The site considered here, on a DUF6922 domain-containing protein, poses a problem of mixed chemistry. Its largely helical surface places valine, phenylalanine and isoleucine among arginines and lysines, so a binder must cover nonpolar groups while accommodating the charges beside them. Nothing below rests on a binding measurement, since structures and effects alike are predicted.

The target sequence, possibly a single domain of the protein, is: MVERMLKPGDKLPKKLRSLFWDYDLEAIDLEEDKVLIIRRVLSRGSVEDLKWLRRTIGDEEIKGFLLKTKGRGIEKRRLRFYGVIFGLPDKKVREWLKDPSRRIWDERCRG

The starting design, a 63-residue minibinder, is: SREEYEEAKRVLSEMGLSIEDVIEKIKENEDNYYKLVYELSKSYSYSVVRRVASFLLYLAKNQ

Structure prediction before any mutation:
């Protein structure tokens, strides 16, 4: 049964090496490290990385991650962008963007 | 709806863009949609961007 080109055990594209500079890229597992992959791409990835993520993981899982985390750890401008791209509920995104605690999170995520 | 169309047309014209050209560019390449969302976000609120961009994407996929 062939479902996707990238399955559990598949290696990440080499173009992602700079995004995962602190890991052995070939040791990152698509299924077991899914949360890491989503977080890193959404936090620091390019549009090309985002397109790869959407093709590989799927919009529903990415939306689920954003809804579960409330966009914490993602820069405000990026979160607004993802809210539009993924069609997140308008009220929720506005609430997340207005949360005063985001200033603390945003400062910490720079490191 | 007609209201959504008129809003999208007005917003795009304020940026010097034709709504018909923008729709065609989105159909040609998804990158143009990402770029549109980015450019709109520079000047408009989240609610305006979400409404206009979603409507344009809908038209691009359904005509």
């Amino acid at each position: 049964m062939v479902e996707r080109m990238l399955k559990p055990g598949d290696k990440l594209p080499k173009k992602l090496r700079s995004l995962f500079w602190d890991y052995d890229l070939e040791a990152i597992d698509l299924e077991e490290d899914k949360v890491l992959i989503i977080r890193r791409v959404l936090s620091r990835g390019s549009v090309e990385d985002l397109k790869w993520l959407r093709r590989t993981i799927g919009d529903e899982e990415i939306k689920g991650f954003l809804l579960k985390t409330k966009g914490r750890g993602i820069e405000k401008r990026r979160l607004r962008f993802y809210g539009v791209i993924f069609g997140l509920p308008d009220k929720k995104v506005r609430e997340w963007l207005k949360d005063p605690s985001r200033r603390i999170w945003d400062e910490r995520c720079r490191g | 709806s007609r209201e959504e169309y008129e809003e999208a047309k007005r917003v795009l014209s304020e940026m010097g863009l034709s709504i018909e050209d923008v729709i065609e560019k989105i159909k040609e390449n998804e990158d143009n949609y990402y770029k549109l969302v980015y450019e709109l976000s520079k000047s408009y609120s989240y609610s305006v961007v979400r409404r206009v961009a979603s409507f344009l994407l809908y038209l691009a996929k359904n005509q």

The binder meets the target through its third and fourth helices. Each candidate carries a single replacement in the binder, chosen by a script, and is compared with the incumbent, the best design up to that point.

## Candidate 1: p.Ser41Ala

Ser41, in the binder's third helix, only grazes target Arg80. Replacing it with alanine gives a predicted gain, and this candidate becomes the incumbent. Ala41 packs against target Arg80 and Phe81 and forms a hydrogen bond from its backbone to Arg80, while binder Ser47 loses its bond to target Asp90. A small side chain plausibly lets the helix lie close here.

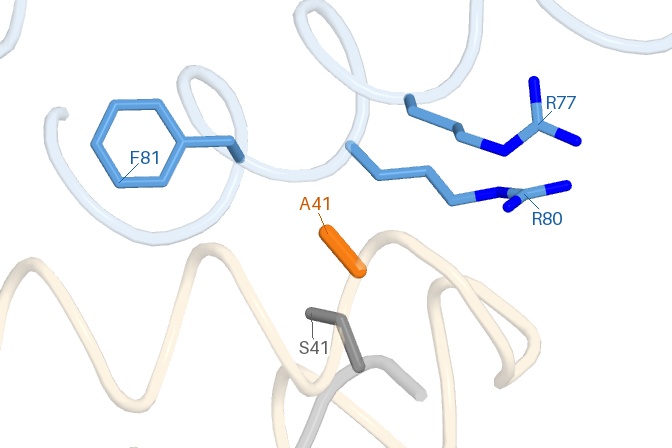
The p.Ser41Ala replacement is shown with target Arg77, Arg80 and Phe81, with the old side chain gray, the new one orange and target residues blue. These views use one predicted model apiece and draw its polar contacts as dashes; only those that persist from model to model count as bonds in the text.

## Candidate 2: p.Val37Phe

Binder Val37, one turn earlier, rests on target Phe81, Val84 and Ile85. Phenylalanine in its place brings a large predicted loss. The complex can no longer be modelled with confidence, so new contacts cannot be assigned. The ring is probably too large for the space that valine fills.

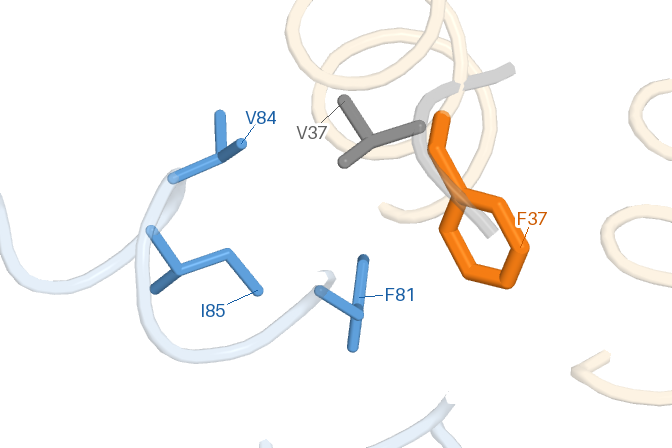
The p.Val37Phe replacement is shown with target Phe81, Val84 and Ile85.

## Candidate 3: p.Leu36Ile

Leu36 belongs to the binder's third helix but makes no persistent contact with the target. Its isomer, isoleucine, yields a predicted gain and is carried forward alongside Ala41. Ile36 also stays clear of the target, leaving the gain unexplained by contacts, although altered packing within the binder is possible.

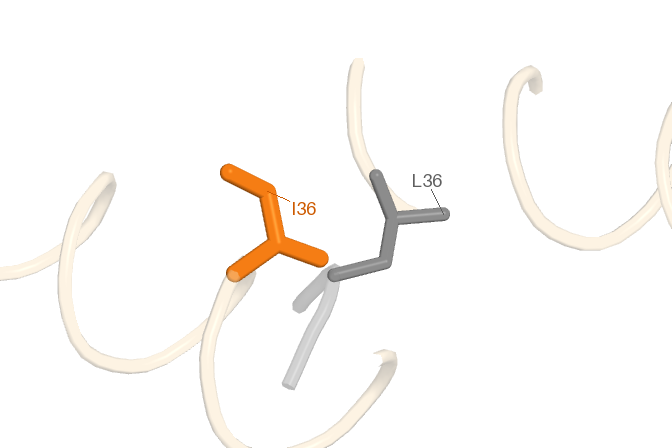
The p.Leu36Ile replacement is shown, with no target residue near enough to draw.

## Candidate 4: p.Tyr34Trp

Binder Tyr34, also in the third helix, lies against target Val47, Leu50, Lys51 and Ile85 and hydrogen-bonds to Arg54. With tryptophan, the prediction is a loss. The indole retains that packing and extends it to target Arg54 and Phe81, but the hydrogen bond disappears. Broader coverage apparently does not compensate for a well-placed hydroxyl.

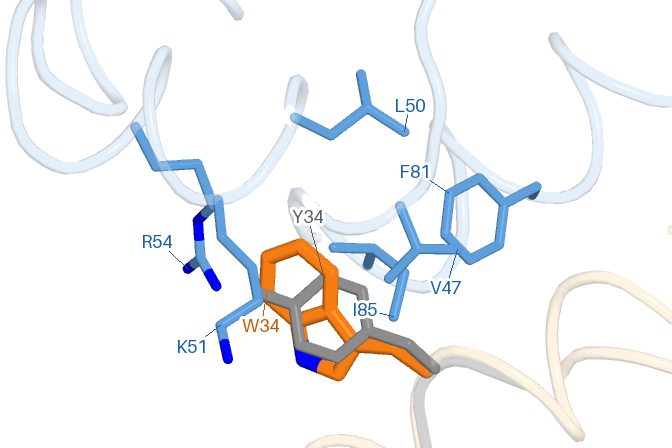
The p.Tyr34Trp replacement is shown with target Val47, Leu50, Lys51, Arg54, Phe81 and Ile85.

## Candidate 5: p.Ala53Gly

In the binder's fourth helix, Ala53 makes only marginal contact with target Val84. A large predicted loss follows its replacement by glycine. Gly53 has no lasting target contact, although binder Tyr46 now reaches target Arg94 and binder Arg50 bonds to the backbone of target Gly83. These changes hardly account for the loss, which may instead reflect glycine's tendency to destabilize helices.

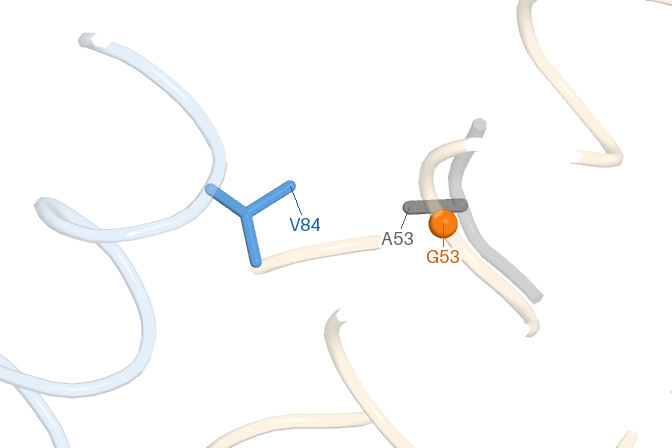
The p.Ala53Gly replacement is shown with target Val84.

## Candidate 6: p.Glu30Trp

Glu30, early in the binder's third helix, forms a salt bridge with target Arg54 in the starting design but has no consistent partner in the incumbent. Tryptophan here produces a predicted loss. It finds no partner either, so the contacts offer no explanation; an exposed indole may simply be unfavorable.

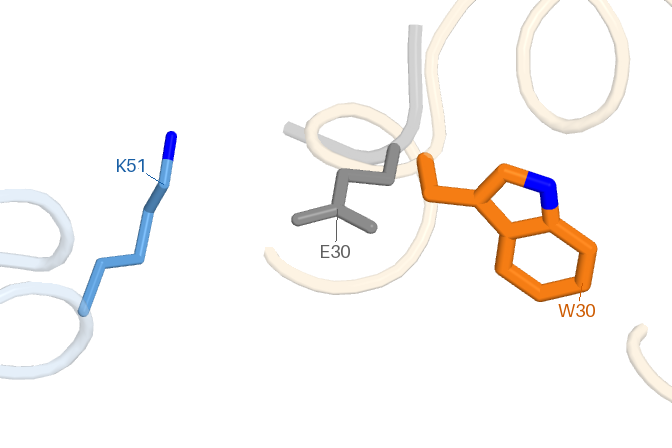
The p.Glu30Trp replacement is shown with target Lys51.

## Candidate 7: p.Ala41Tyr

This candidate puts tyrosine at binder position 41, where alanine packs against target Arg80 and Phe81 and bonds to Arg80 through its backbone. The predicted loss is large. No reliable binding arrangement emerges, which suggests that the helix sits too near the target to admit an aromatic ring.

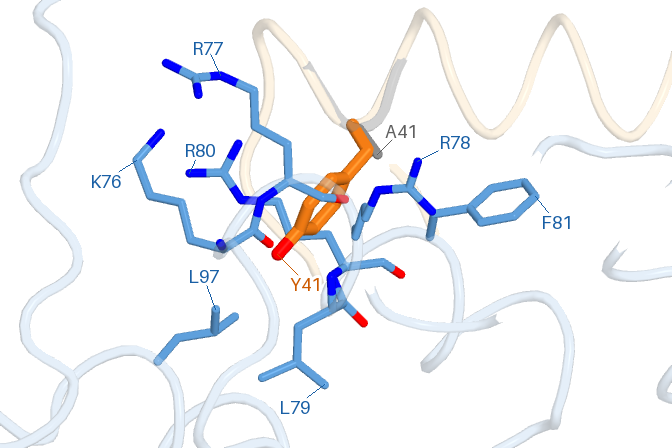
The p.Ala41Tyr variant is laid onto the earlier design's pose, among target residues including Arg77, Arg80, Phe81 and Leu97.

## Candidate 8: p.Asp31Tyr

Binder Asp31, in the third helix, packs against target Lys51 and forms a salt bridge with it, while lying near the like-charged Glu48. Exchanging it for tyrosine leads to a predicted loss. Tyr31 rests on target Val47 and Glu48, and binder Tyr34 adds packing against target Arg54. The salt bridge seems to be worth more than the new packing and the relief of repulsion together.

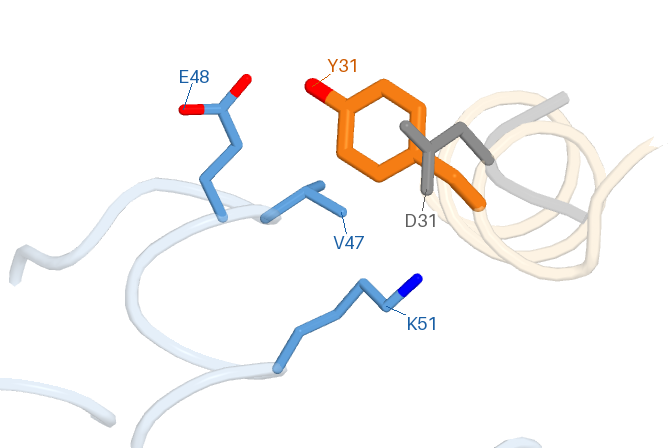
The p.Asp31Tyr replacement is shown with target Val47, Glu48 and Lys51.

## Candidate 9: p.Tyr46Met

From the binder's fourth helix, Tyr46 packs against target Arg80, Gly83, Asp90, Val93 and Leu97 and hydrogen-bonds to the Gly83 backbone. Methionine incurs a large predicted loss. It preserves most of the packing but gives up Leu97 and the hydrogen bond, and binder Arg50 loses touch with target Asp90. A flexible thioether probably cannot substitute for a rigid ring with a hydroxyl at its tip.

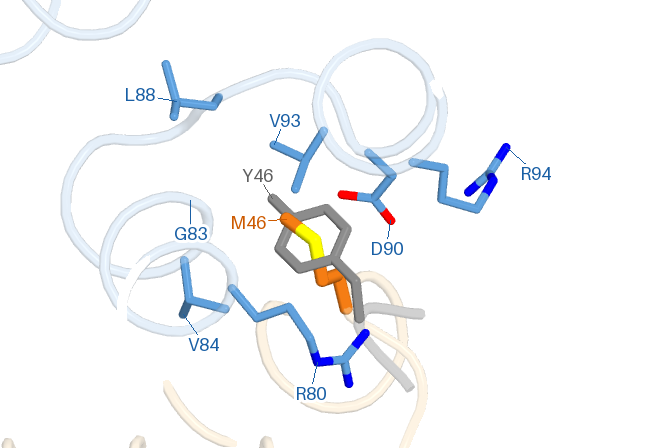
The p.Tyr46Met replacement is shown with target residues including Arg80, Gly83, Asp90 and Val93.

## Candidate 10: p.Lys42Ala

Lys42, late in the binder's third helix, lies against target Arg77. Shortening it to alanine results in a predicted gain and a new incumbent, which retains Ile36 and Ala41. Ala42 still touches Arg77, as binder Tyr38 and Ala41 now do, and the Tyr38 backbone hydrogen-bonds to it. Target Arg80, meanwhile, loses its packing with Ala41 and its bond to the backbone of binder Tyr44. Removing a long, positively charged neighbor may allow Arg77 to settle against the helix.

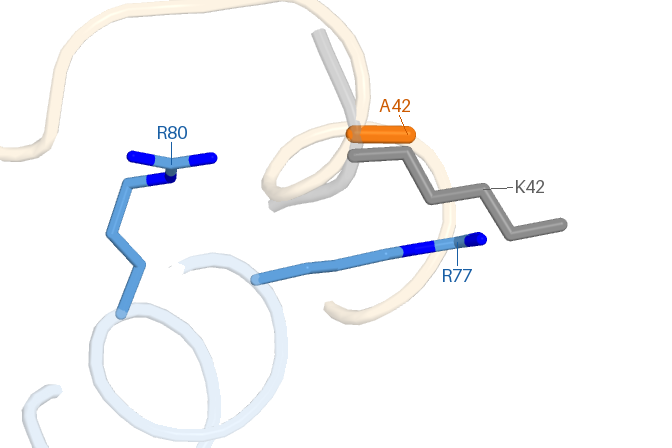
The p.Lys42Ala replacement is shown with target Arg77 and Arg80.

## Candidate 11: p.Tyr46His

Histidine is next tried in place of binder Tyr46, which spans target Arg80, Gly83, Asp90, Val93 and Leu97 and bonds to the Gly83 backbone. The outcome is a large predicted loss. His46 hydrogen-bonds to target Asp90, and binder Val49 picks up target Val84, but Arg80, Leu97 and the backbone bond are all relinquished. Taken with methionine, this suggests that the site needs both the reach and the hydroxyl of tyrosine.

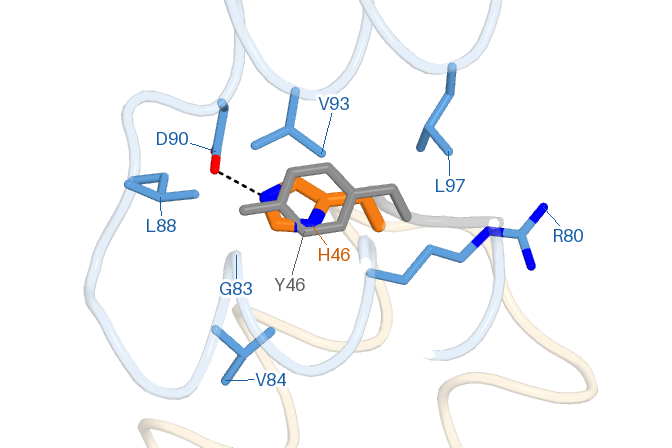
The p.Tyr46His replacement is shown with target residues including Arg80, Gly83, Asp90, Val93 and Leu97.

## Candidate 12: p.Arg50Phe

Binder Arg50, a turn further along the fourth helix, rests against target Asp90. A loss is predicted when phenylalanine takes its place. The ring packs on target Val84 instead. Although the arginine forms no salt bridge, its positive charge may suit the neighborhood of the aspartate better than a hydrocarbon does.

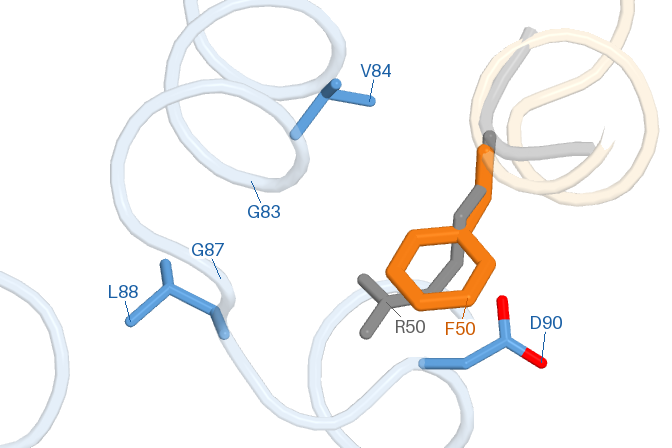
The p.Arg50Phe replacement is shown with target Gly83, Val84, Gly87, Leu88 and Asp90.

## Candidate 13: p.Ala41Ser

Binder Ala41 now packs against target Arg77 and Phe81, with its backbone bonded to Arg80. Restoring serine gives neither a clear predicted gain nor a loss, and the incumbent keeps alanine. Ser41 maintains these contacts and adds a hydrogen bond to the Phe81 backbone. Alanine's earlier advantage thus appears to depend on context, here changed by Ile36 and Ala42, and small size looks like the more general requirement.

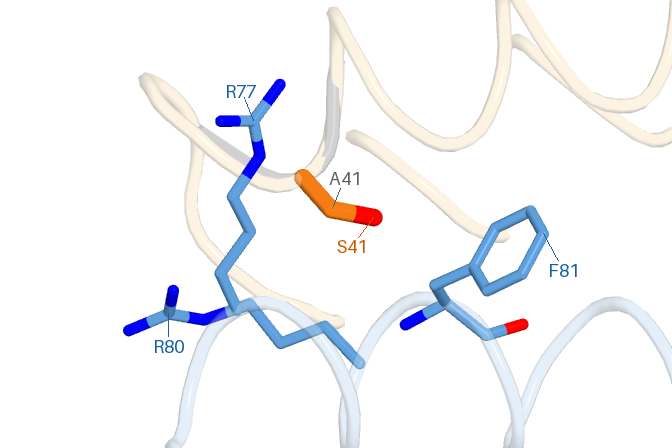
The p.Ala41Ser replacement is shown with target Arg77, Arg80 and Phe81.

## Candidate 14: p.Glu30Pro

Binder Glu30, still without a steady target partner, is changed to proline. The prediction is essentially unchanged, and glutamate stays. Pro30 likewise remains out of contact, and proline is often tolerated near the start of a helix. The result implies that tryptophan's earlier loss arose from something other than the missing carboxylate.

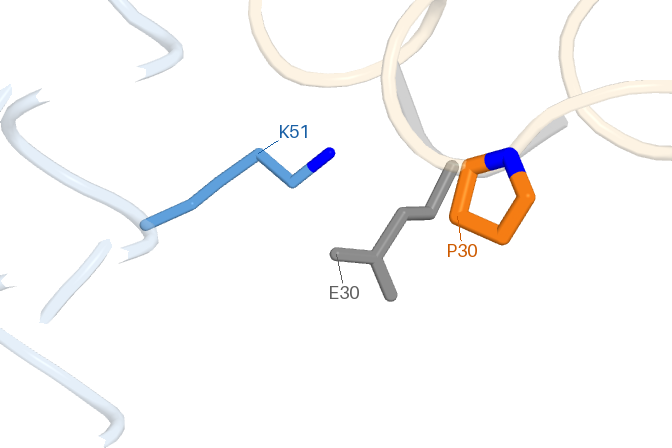
The p.Glu30Pro replacement is shown with target Lys51.

## Candidate 15: p.Tyr34Arg

In the incumbent, binder Tyr34 covers target Val47, Leu50, Lys51, Phe81 and Ile85 and hydrogen-bonds to Arg54. Arginine causes a large predicted loss. The binder shifts on the target, and Arg34 packs only against Phe81, with its charge close to that of Arg54. Repulsion and lost nonpolar coverage probably both contribute, consistent with the milder effect of tryptophan, which is neutral and aromatic.

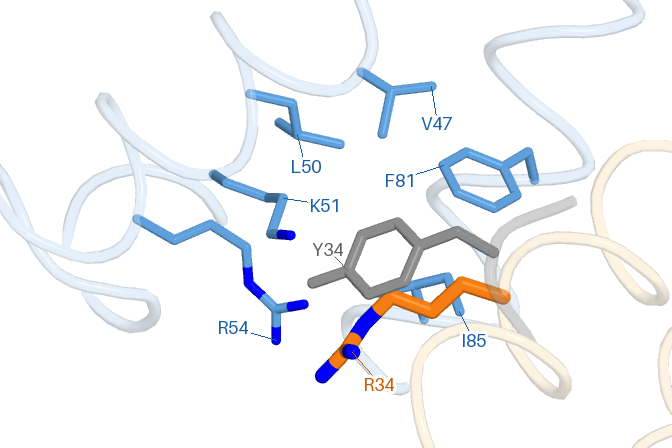
The p.Tyr34Arg replacement is shown with target Val47, Leu50, Lys51, Arg54, Phe81 and Ile85.

## Candidate 16: p.Ser45Trp

Ser45, in the loop joining the binder's third and fourth helices, just brushes target Arg80. Introducing tryptophan carries a large predicted loss. Trp45 makes no sustained target contact, so the interface reveals little about the cause. Serine often caps the start of a helix, and losing such a cap could disturb the neighboring Tyr46.

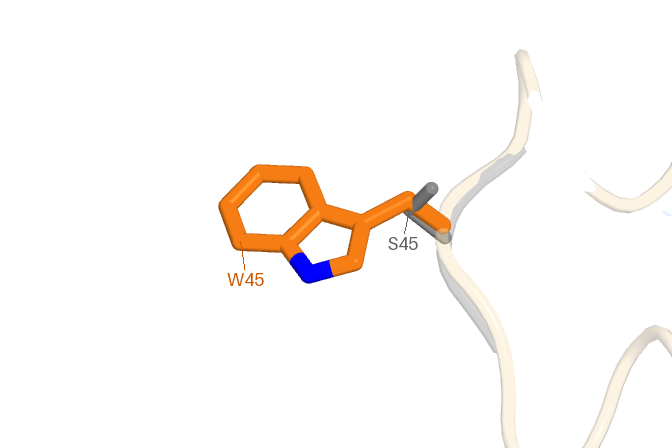
The p.Ser45Trp replacement is shown, with no target residue within drawing range.

## Candidate 17: p.Ala42Asp

Binder Ala42, which rests on target Arg77, is replaced by aspartate. This gives a large predicted loss, even though Asp42 packs against Arg77 and forms a salt bridge with it. Binder Tyr38 now bonds to Arg77 through its side chain rather than its backbone, and binder Ala41 trades packing on Arg77 for target Arg80. Since alanine surpasses both lysine and aspartate, a charge of either sign may disturb the placement of Arg77 against the helix.

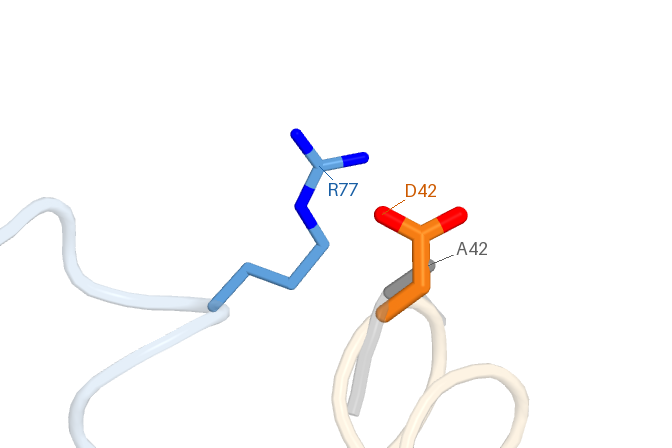
The p.Ala42Asp replacement is shown with target Arg77.

The best design overall is candidate 10, which combines p.Leu36Ile, p.Ser41Ala and p.Lys42Ala. It shows a large predicted gain over the start, and its interface is modelled with confidence.

Its sequence is: SREEYEEAKRVLSEMGLSIEDVIEKIKENEDNYYKIVYELAASYSYSVVRRVASFLLYLAKNQ

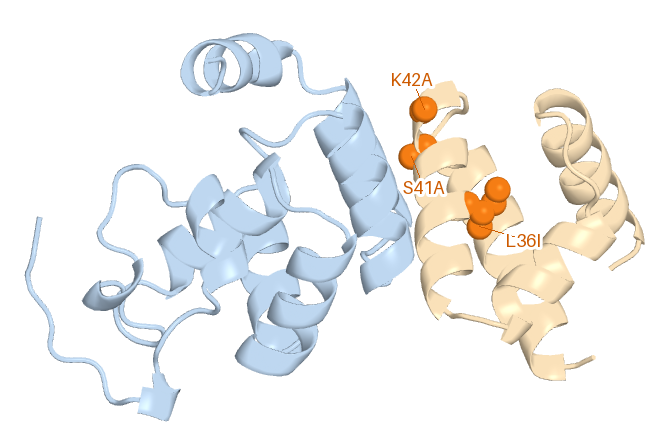
The final complex is shown with the target pale blue, the binder pale orange and the side chains that differ from the start as orange spheres.

For this target, the predictions favor an interface built on binder Tyr34 and Tyr46, each pairing broad packing with a hydrogen bond, to target Arg54 and the Gly83 backbone respectively. Between them, binder Val37 supplies a compact nonpolar group against target Phe81 and Val84, supported by binder Tyr33 and Tyr38, which were never varied. Binder position 41 is best kept small, and position 42 small and uncharged beside target Arg77. At the margins, binder Asp31 is favored opposite target Lys51, and binder Arg50 beside target Asp90.

The predictions disfavor aromatic rings at binder positions 37 and 41, positive charge at 34, tryptophan at 30 or 45, and glycine at 53. They also prefer isoleucine to leucine at 36, away from the interface. Added packing or a new salt bridge is not enough for a predicted gain when it displaces interactions that already suit the site.